Interviewer: The target is a bacterial AraC-type arabinose-binding/dimerisation domain-containing protein: MPRLIEQPVIVKAAGNKPKQIEEFVGRVNSGDESISIARMVSPGGWVEPAQTPDFREMSVVLKGTLQVETREGICEVKAGQAIVLEPGEWVRYSTPDPDGAEYIAVCTPAFSPETVHRDEES

The starting antibody Fv, numbered sequentially along each chain, is: VH: EVQLVQSGAEVKKPGSSVKVSCKASGGKIRNQRISWVRQAPGQGLEWMGGILFIYDRANYAQKFQGRVTITADESTSTAYMELSSLRSEDTAVYYCARPIITTEPYTIWGQGTLVTVSS VL: NFMLTQPHSVSESPGKTVTISCTRSSGKILRHRVYWYQQRPGSAPTTVIYRDDKRPSGVPDRFSGSIDSSSNSASLTISGLKTEDEADYYCQSDDQREDDRVFGGGTKLTVL

A model of the two together, with the target as the first chain:
Amino acid sequence: MPRLIEQPVIVKAAGNKPKQIEEFVGRVNSGDESISIARMVSPGGWVEPAQTPDFREMSVVLKGTLQVETREGICEVKAGQAIVLEPGEWVRYSTPDPDGAEYIAVCTPAFSPETVHRDEES
Amino acid sequence: EVQLVQSGAEVKKPGSSVKVSCKASGGKIRNQRISWVRQAPGQGLEWMGGILFIYDRANYAQKFQGRVTITADESTSTAYMELSSLRSEDTAVYYCARPIITTEPYTIWGQGTLVTVSS
Amino acid sequence: NFMLTQPHSVSESPGKTVTISCTRSSGKILRHRVYWYQQRPGSAPTTVIYRDDKRPSGVPDRFSGSIDSSSNSASLTISGLKTEDEADYYCQSDDQREDDRVFGGGTKLTVL
Repeated sequence: MPRLIEQPVIVKAAGNKPKQIEEFVGRVNSGDESISIARMVSPGGWVEPAQTPDFREMSVVLKGTLQVETREGICEVKAGQAIVLEPGEWVRYSTPDPDGAEYIAVCTPAFSPETVHRDEES
Repeated sequence: EVQLVQSGAEVKKPGSSVKVSCKASGGKIRNQRISWVRQAPGQGLEWMGGILFIYDRANYAQKFQGRVTITADESTSTAYMELSSLRSEDTAVYYCARPIITTEPYTIWGQGTLVTVSS
Repeated sequence: NFMLTQPHSVSESPGKTVTISCTRSSGKILRHRVYWYQQRPGSAPTTVIYRDDKRPSGVPDRFSGSIDSSSNSASLTISGLKTEDEADYYCQSDDQREDDRVFGGGTKLTVL
């Protein structure tokens, strides 16, 4: 039988501004550990702490622009584009445009606070 | 064609400062991070620090904190590394390095700048 | 704060295969990217491997990179050795902090 996920759960976002994170699949809403799927609605000027996750993260941008800072520089992911970040990549996400961004984030294995490895502020 | 061209060799006295330039040509530099690496004669590579152009945000290796200043001028596509309070141990070739492209971000290196510190 | 340990030197005959190791002292090597640089005498380094196992355009496919999580090490493998491969080789990796970028001590490859 297929499982219908009728509603997401709202997950608390990291970063400098409130951001709406709707987890449809993952450890919190569905109990899945192999994959998480969330819809992100980020305000303009949002920046989160850098992270070096143990999971692969794939993001598809639906509206606006997602900035992805790596050790090499900035990659801008625009609406209709996607980015794949492998485990162990240092990354800092932001949505600097005034209109923010809306994107789908998929993690394999599922996102968790224990595997995201955010940098300590210093 | 993406290139990094550094300023020429310098001879300095102990206690003075040196400022090495690194001019990037080809490709977009605004979204890139430029690193500085040195190599003393007969020694290995040593990372000194880097700068992210778009935010003018520099970060430094702990060993050099307080003696090195890395800056950027986006209008000229040039990064600068200034090392103060020079000692004979600072004699080295100084390299800048940058990624080629954002989707295949492998590093290219400048030609190197020899800085000799002697009295 | 970590170290990357490489053998000081390796040697092998033309046409053969050599492997240069790079062992990380703390933290898991899989959590951080490894880069390999070739440096010939009197020249600037050039990238032969980036992000663990990827080759820049123009680097021959006889150069390959790999990660062994069980030994917490990376390897650069050069098959079909040519005399032009004689150089110093450096690995590089980082830590979670932006200011923790470290090179290995370097390996001198001699092609006899």

All structures and binding outcomes here are computed predictions, not measurements.

VH R57 forms a salt bridge with target E69 near target R92, and VL Y35 hydrogen-bonds to target E72. What's VH R57→G + VL Y35→P likely to do to binding?

Designer: Likely diminish it, so the start remains the running best. No reliable pose emerges. Lost polar contacts or backbone strain from proline could be responsible, but I can't separate the mutations.

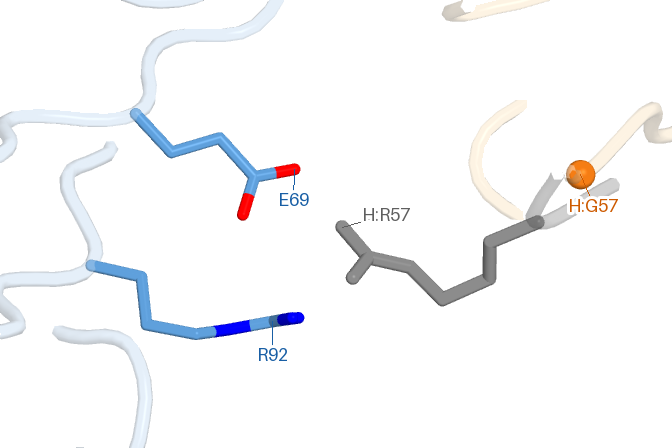
VH R57→G beside target E69 and R92, with the old side chain gray, the new one orange and target residues blue. Dashes in these pictures mark polar contacts in a single prediction; the text follows the consensus of the predictions, so the two can differ.

Interviewer: VL D94, in CDR-L3, rests against target R71 and pairs with its charge. What happens to affinity with VL D94→G?

Designer: Predicted affinity falls, and we keep the start. The mutant's placement is uncertain, but glycine may both cost that pairing and loosen the loop.

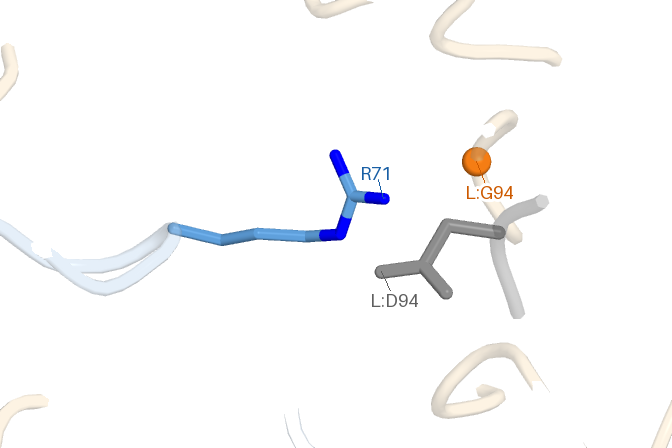
VL D94→G beside target R71.

Interviewer: In CDR-H1, VH R33 salt-bridges target E69, hydrogen-bonds to the target backbone at R71 and E72, and lies against E72. How would you classify VH R33→Y?

Designer: Predicted binding is greatly increased, making this the running best. Tyrosine only grazes target R71, E72 and G73, but the pose shifts. VL R31 and Q96 now meet target G88, and Q96 also reaches target E89. Some contacts go, including VL D94's bridge to target R71. The gain may come from reseating the whole Fv.

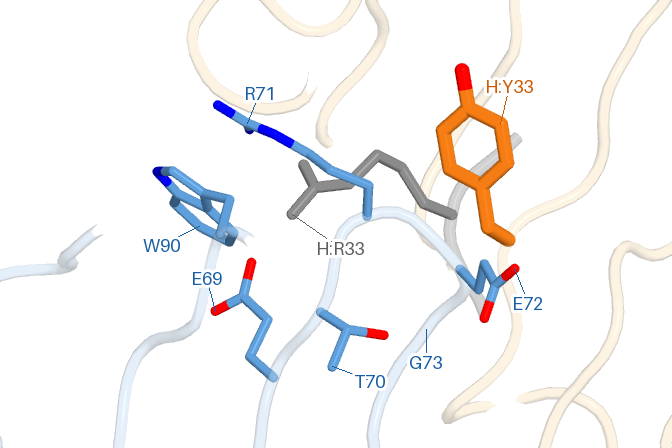
VH R33→Y with target E69, R71, E72 and G73.

Interviewer: In CDR-H3, VH P99 sits against target E72, while VH I101 skims target E72, G73 and I74. How do you categorise VH P99→D + VH I101→F?

Designer: Affinity-reducing in the prediction, so neither is kept. Phenylalanine contacts target T70, I74, C75 and I83, while aspartate stays against target E72. Repulsion between the acids may outweigh the added packing, though either mutation could be at fault.

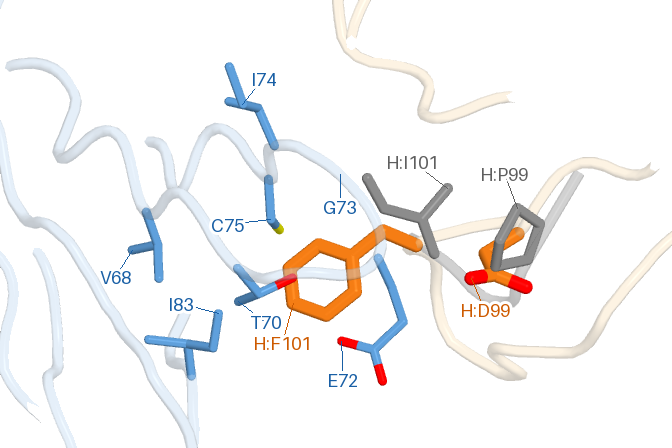
VH P99→D + VH I101→F with target T70, E72, I74, C75 and I83.

Interviewer: In CDR-L1, VL L30 brushes target P87, and VL R31 bridges to target D54 and touches target G88. What's VL L30→I + VL R31→F likely to do?

Designer: Likely nothing much, so the running best stands. Isoleucine remains peripheral, and phenylalanine lies on target P87 and G88. That packing may offset losing the D54 bridge and another between VL R97 and target D119.

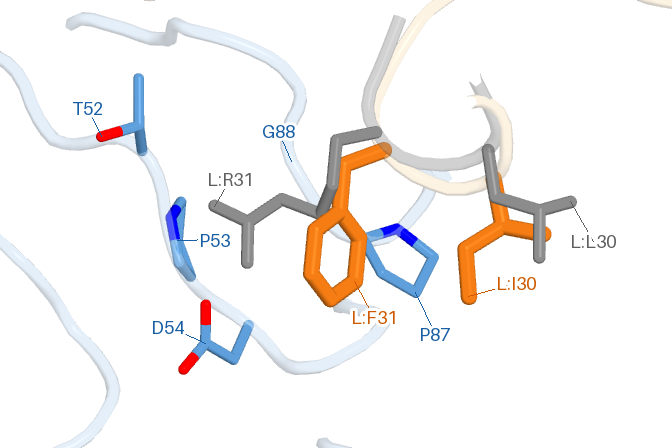
VL L30→I + VL R31→F near target D54, P87 and G88.

Interviewer: VH L52 nestles against target E69 and I74. VL R97 hydrogen-bonds with target T52, R71 and H117 and pairs with target D119. What happens with VH L52→F + VL R97→N?

Designer: Predicted affinity falls sharply, and both are dropped. There is no dependable pose to inspect. Phenylalanine might crowd the target strands, or asparagine might be too short to reach arginine's partners.

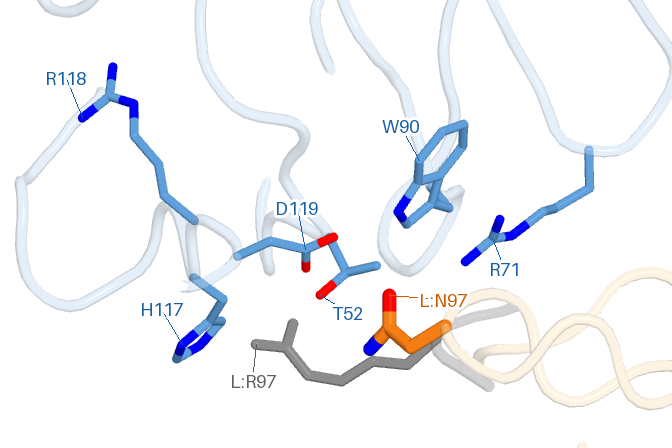
VL R97→N laid onto the earlier design's pose, near target T52, R71, H117 and D119.

Interviewer: VH N31 lies against target I74, with a hydrogen bond between their backbones. VL D99 salt-bridges target R71. Classify VH N31→L + VL D99→W.

Designer: Modelled binding is greatly decreased, so we keep neither. Leucine preserves the backbone bond and also touches target E76. Tryptophan contacts target R71 and W90, and VL R97 loses its bridge to target D119. I suspect removing R71's charge partner hurts, though that change isn't isolated.

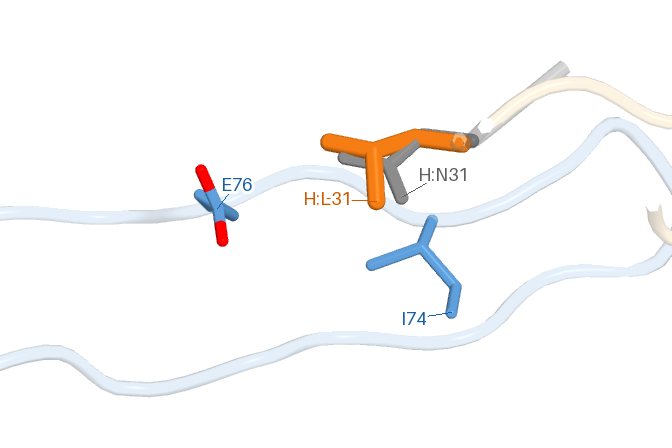
VH N31→L beside target I74 and E76.

Interviewer: Staying with that asparagine against target I74, how do you categorise VH N31→T alone?

Designer: Affinity-neutral by prediction, so asparagine stays. Threonine retains both the packing and the backbone bond, which probably depends little on the side chain.

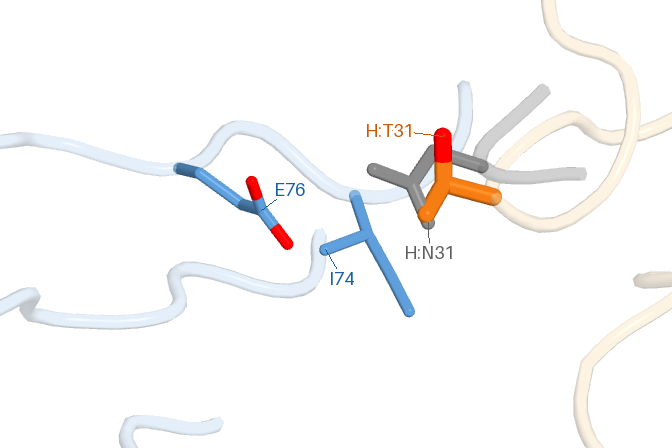
VH N31→T beside target I74 and E76.

Interviewer: VH R57 pairs with target E69, and VL R33 with target E89. What's VH R57→D + VL R33→H likely to do to binding?

Designer: Likely diminish it severely, leaving the running best in place. Aspartate finds no stable contact, histidine hydrogen-bonds to E89 in place of the salt bridge, and VL R97 again loses its bridge to target D119. Removing positive charge while adding an acid plausibly suits this acidic surface poorly.

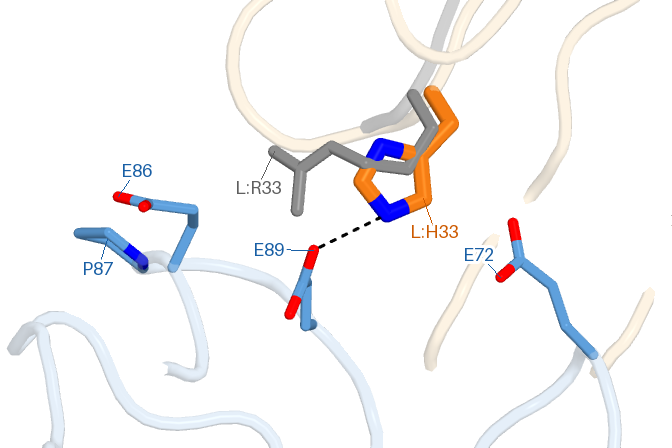
VL R33→H with target E72, E86, P87 and E89.

Interviewer: VH N31 still holds target I74. What happens to affinity with VH N31→K?

Designer: Computed affinity holds steady, and lysine isn't adopted. It keeps the I74 contacts and adds a salt bridge to target E76. Perhaps the cost of ordering and desolvating lysine cancels the attraction.

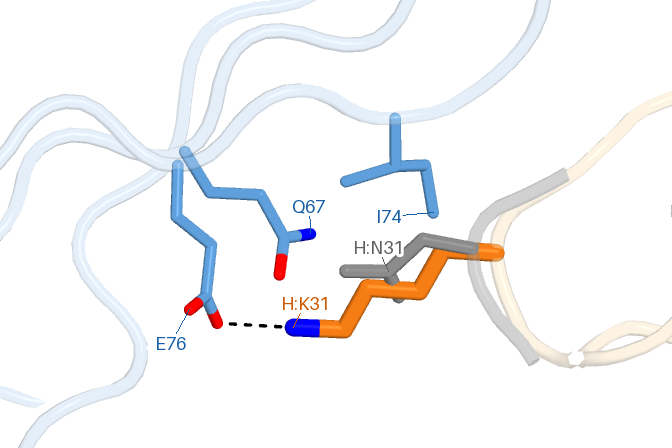
VH N31→K with target Q67, I74 and E76.

Interviewer: VH I101 has only glancing contact with target E72, G73 and I74. Classify VH I101→V.

Designer: Predicted binding is essentially unchanged, so isoleucine stays. Valine makes no persistent contact, while VL R31 gains packing against target D54. The deleted methyl group apparently contributes little here.

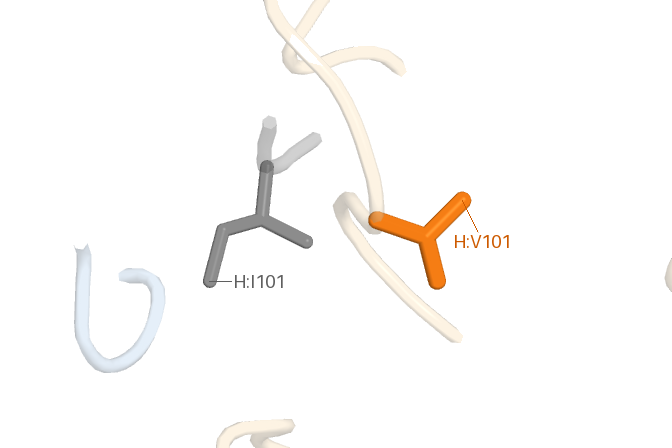
VH I101→V, with the old binder laid onto the new pose and no target residue close enough to draw.

Interviewer: In CDR-H2, VH Y55 hydrogen-bonds to target Q67 and leans on target I74. Which category fits VH Y55→R?

Designer: Affinity-enhancing, as modelled, and it becomes the running best. Arginine bridges to target E69, despite the positive target R92 nearby. VH L52 gains target G73, and VL R33 bonds to target P87's backbone. Meanwhile, target E72 loses its bonds to VL Y35 and R51 and sits near the like-charged VL D94. The new charge pair probably helps outweigh those costs.

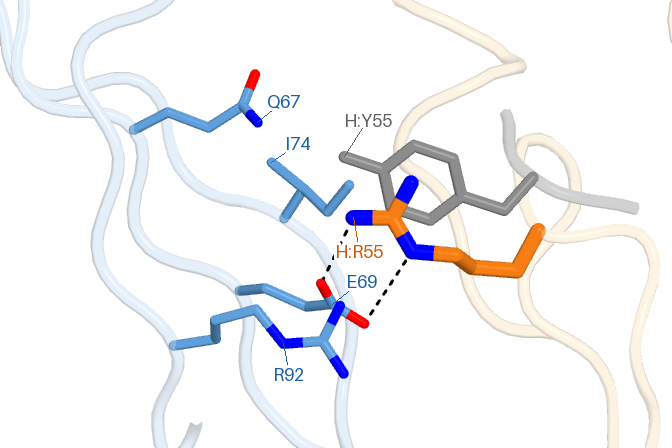
VH Y55→R with target Q67, E69, I74 and R92.

Interviewer: VH I54 just reaches target I74, and VL R51, in CDR-L2, salt-bridges target E86 and E89. What's VH I54→V + VL R51→H likely to do to binding?

Designer: Likely enhance it, so both join the running best. Valine still only brushes I74, and histidine gives up the bridges for a faint contact with E86. The contacts don't explain the gain, and neither mutation can be credited alone.

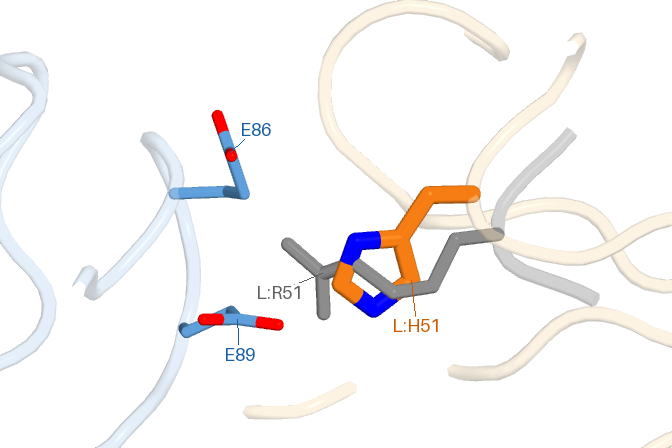
VL R51→H near target E86 and E89.

Interviewer: VL R33 now rests on target E86 and hydrogen-bonds to target P87's backbone. What happens with VL R33→W?

Designer: Expected affinity falls steeply, so arginine stays. Tryptophan keeps the E86 contact and hydrogen-bonds to target E89 instead of P87. Across the interface, VH K28 loses its bridge to target E76, and VH I101 its packing on target E72 and G73. The bulky ring may disturb how both chains sit.

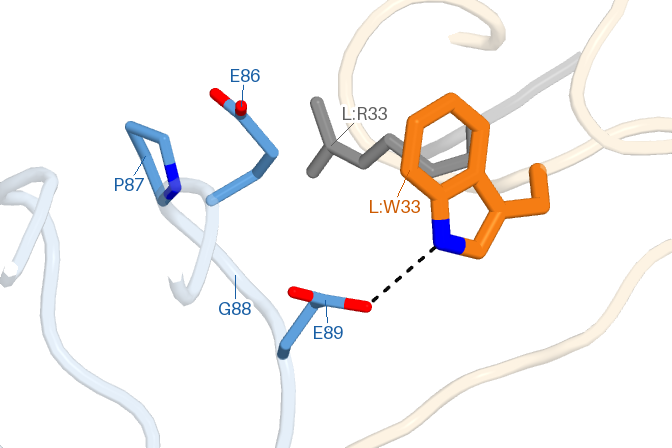
VL R33→W with target E86, P87, G88 and E89.

Interviewer: Which mutant is best overall?

Designer: The one carrying VH R33→Y + VH I54→V + VH Y55→R + VL R51→H. It ranks far above the start, with a confidently predicted interface. Its sequence is: VH: EVQLVQSGAEVKKPGSSVKVSCKASGGKIRNQYISWVRQAPGQGLEWMGGILFVRDRANYAQKFQGRVTITADESTSTAYMELSSLRSEDTAVYYCARPIITTEPYTIWGQGTLVTVSS VL: NFMLTQPHSVSESPGKTVTISCTRSSGKILRHRVYWYQQRPGSAPTTVIYHDDKRPSGVPDRFSGSIDSSSNSASLTISGLKTEDEADYYCQSDDQREDDRVFGGGTKLTVL

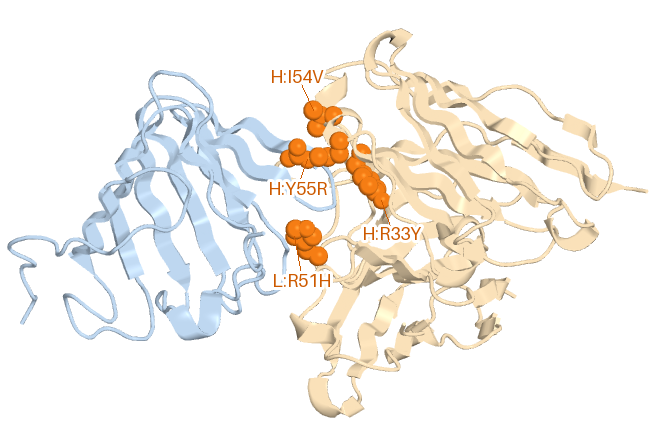
The whole final complex, with the target pale blue, the binder pale orange and side chains that differ from the start as orange spheres.

Interviewer: What does this target want from a binder?

Designer: The predictions favor VH packing along target E72, G73 and I74, using tyrosine at 33 and the nonpolar L52, P99 and I101. VH 31 supplies a backbone bond and accepts asparagine, threonine or lysine.

Around that patch, they favor well-placed positive side chains: VH R55 at target E69, VH K28 at target E76, VL R33 by target E86 and P87, and VL R31 at target D54, though that last pairing appears replaceable. CDR-L3 holds target R71 through the acidic VL D99 and hydrogen bonds from VL Q96, R97 and R101.

Salt bridges aren't automatically rewarded, since the best design gives up arginines at VH 33 and VL 51. The predictions argue against tryptophan at VL 33 and, in the starting pose, glycine at VL 94. More tentatively, because these came in paired mutations, they favor avoiding acids at VH 57 and 99, proline at VL 35, and large aromatics at VH 52 and VL 99.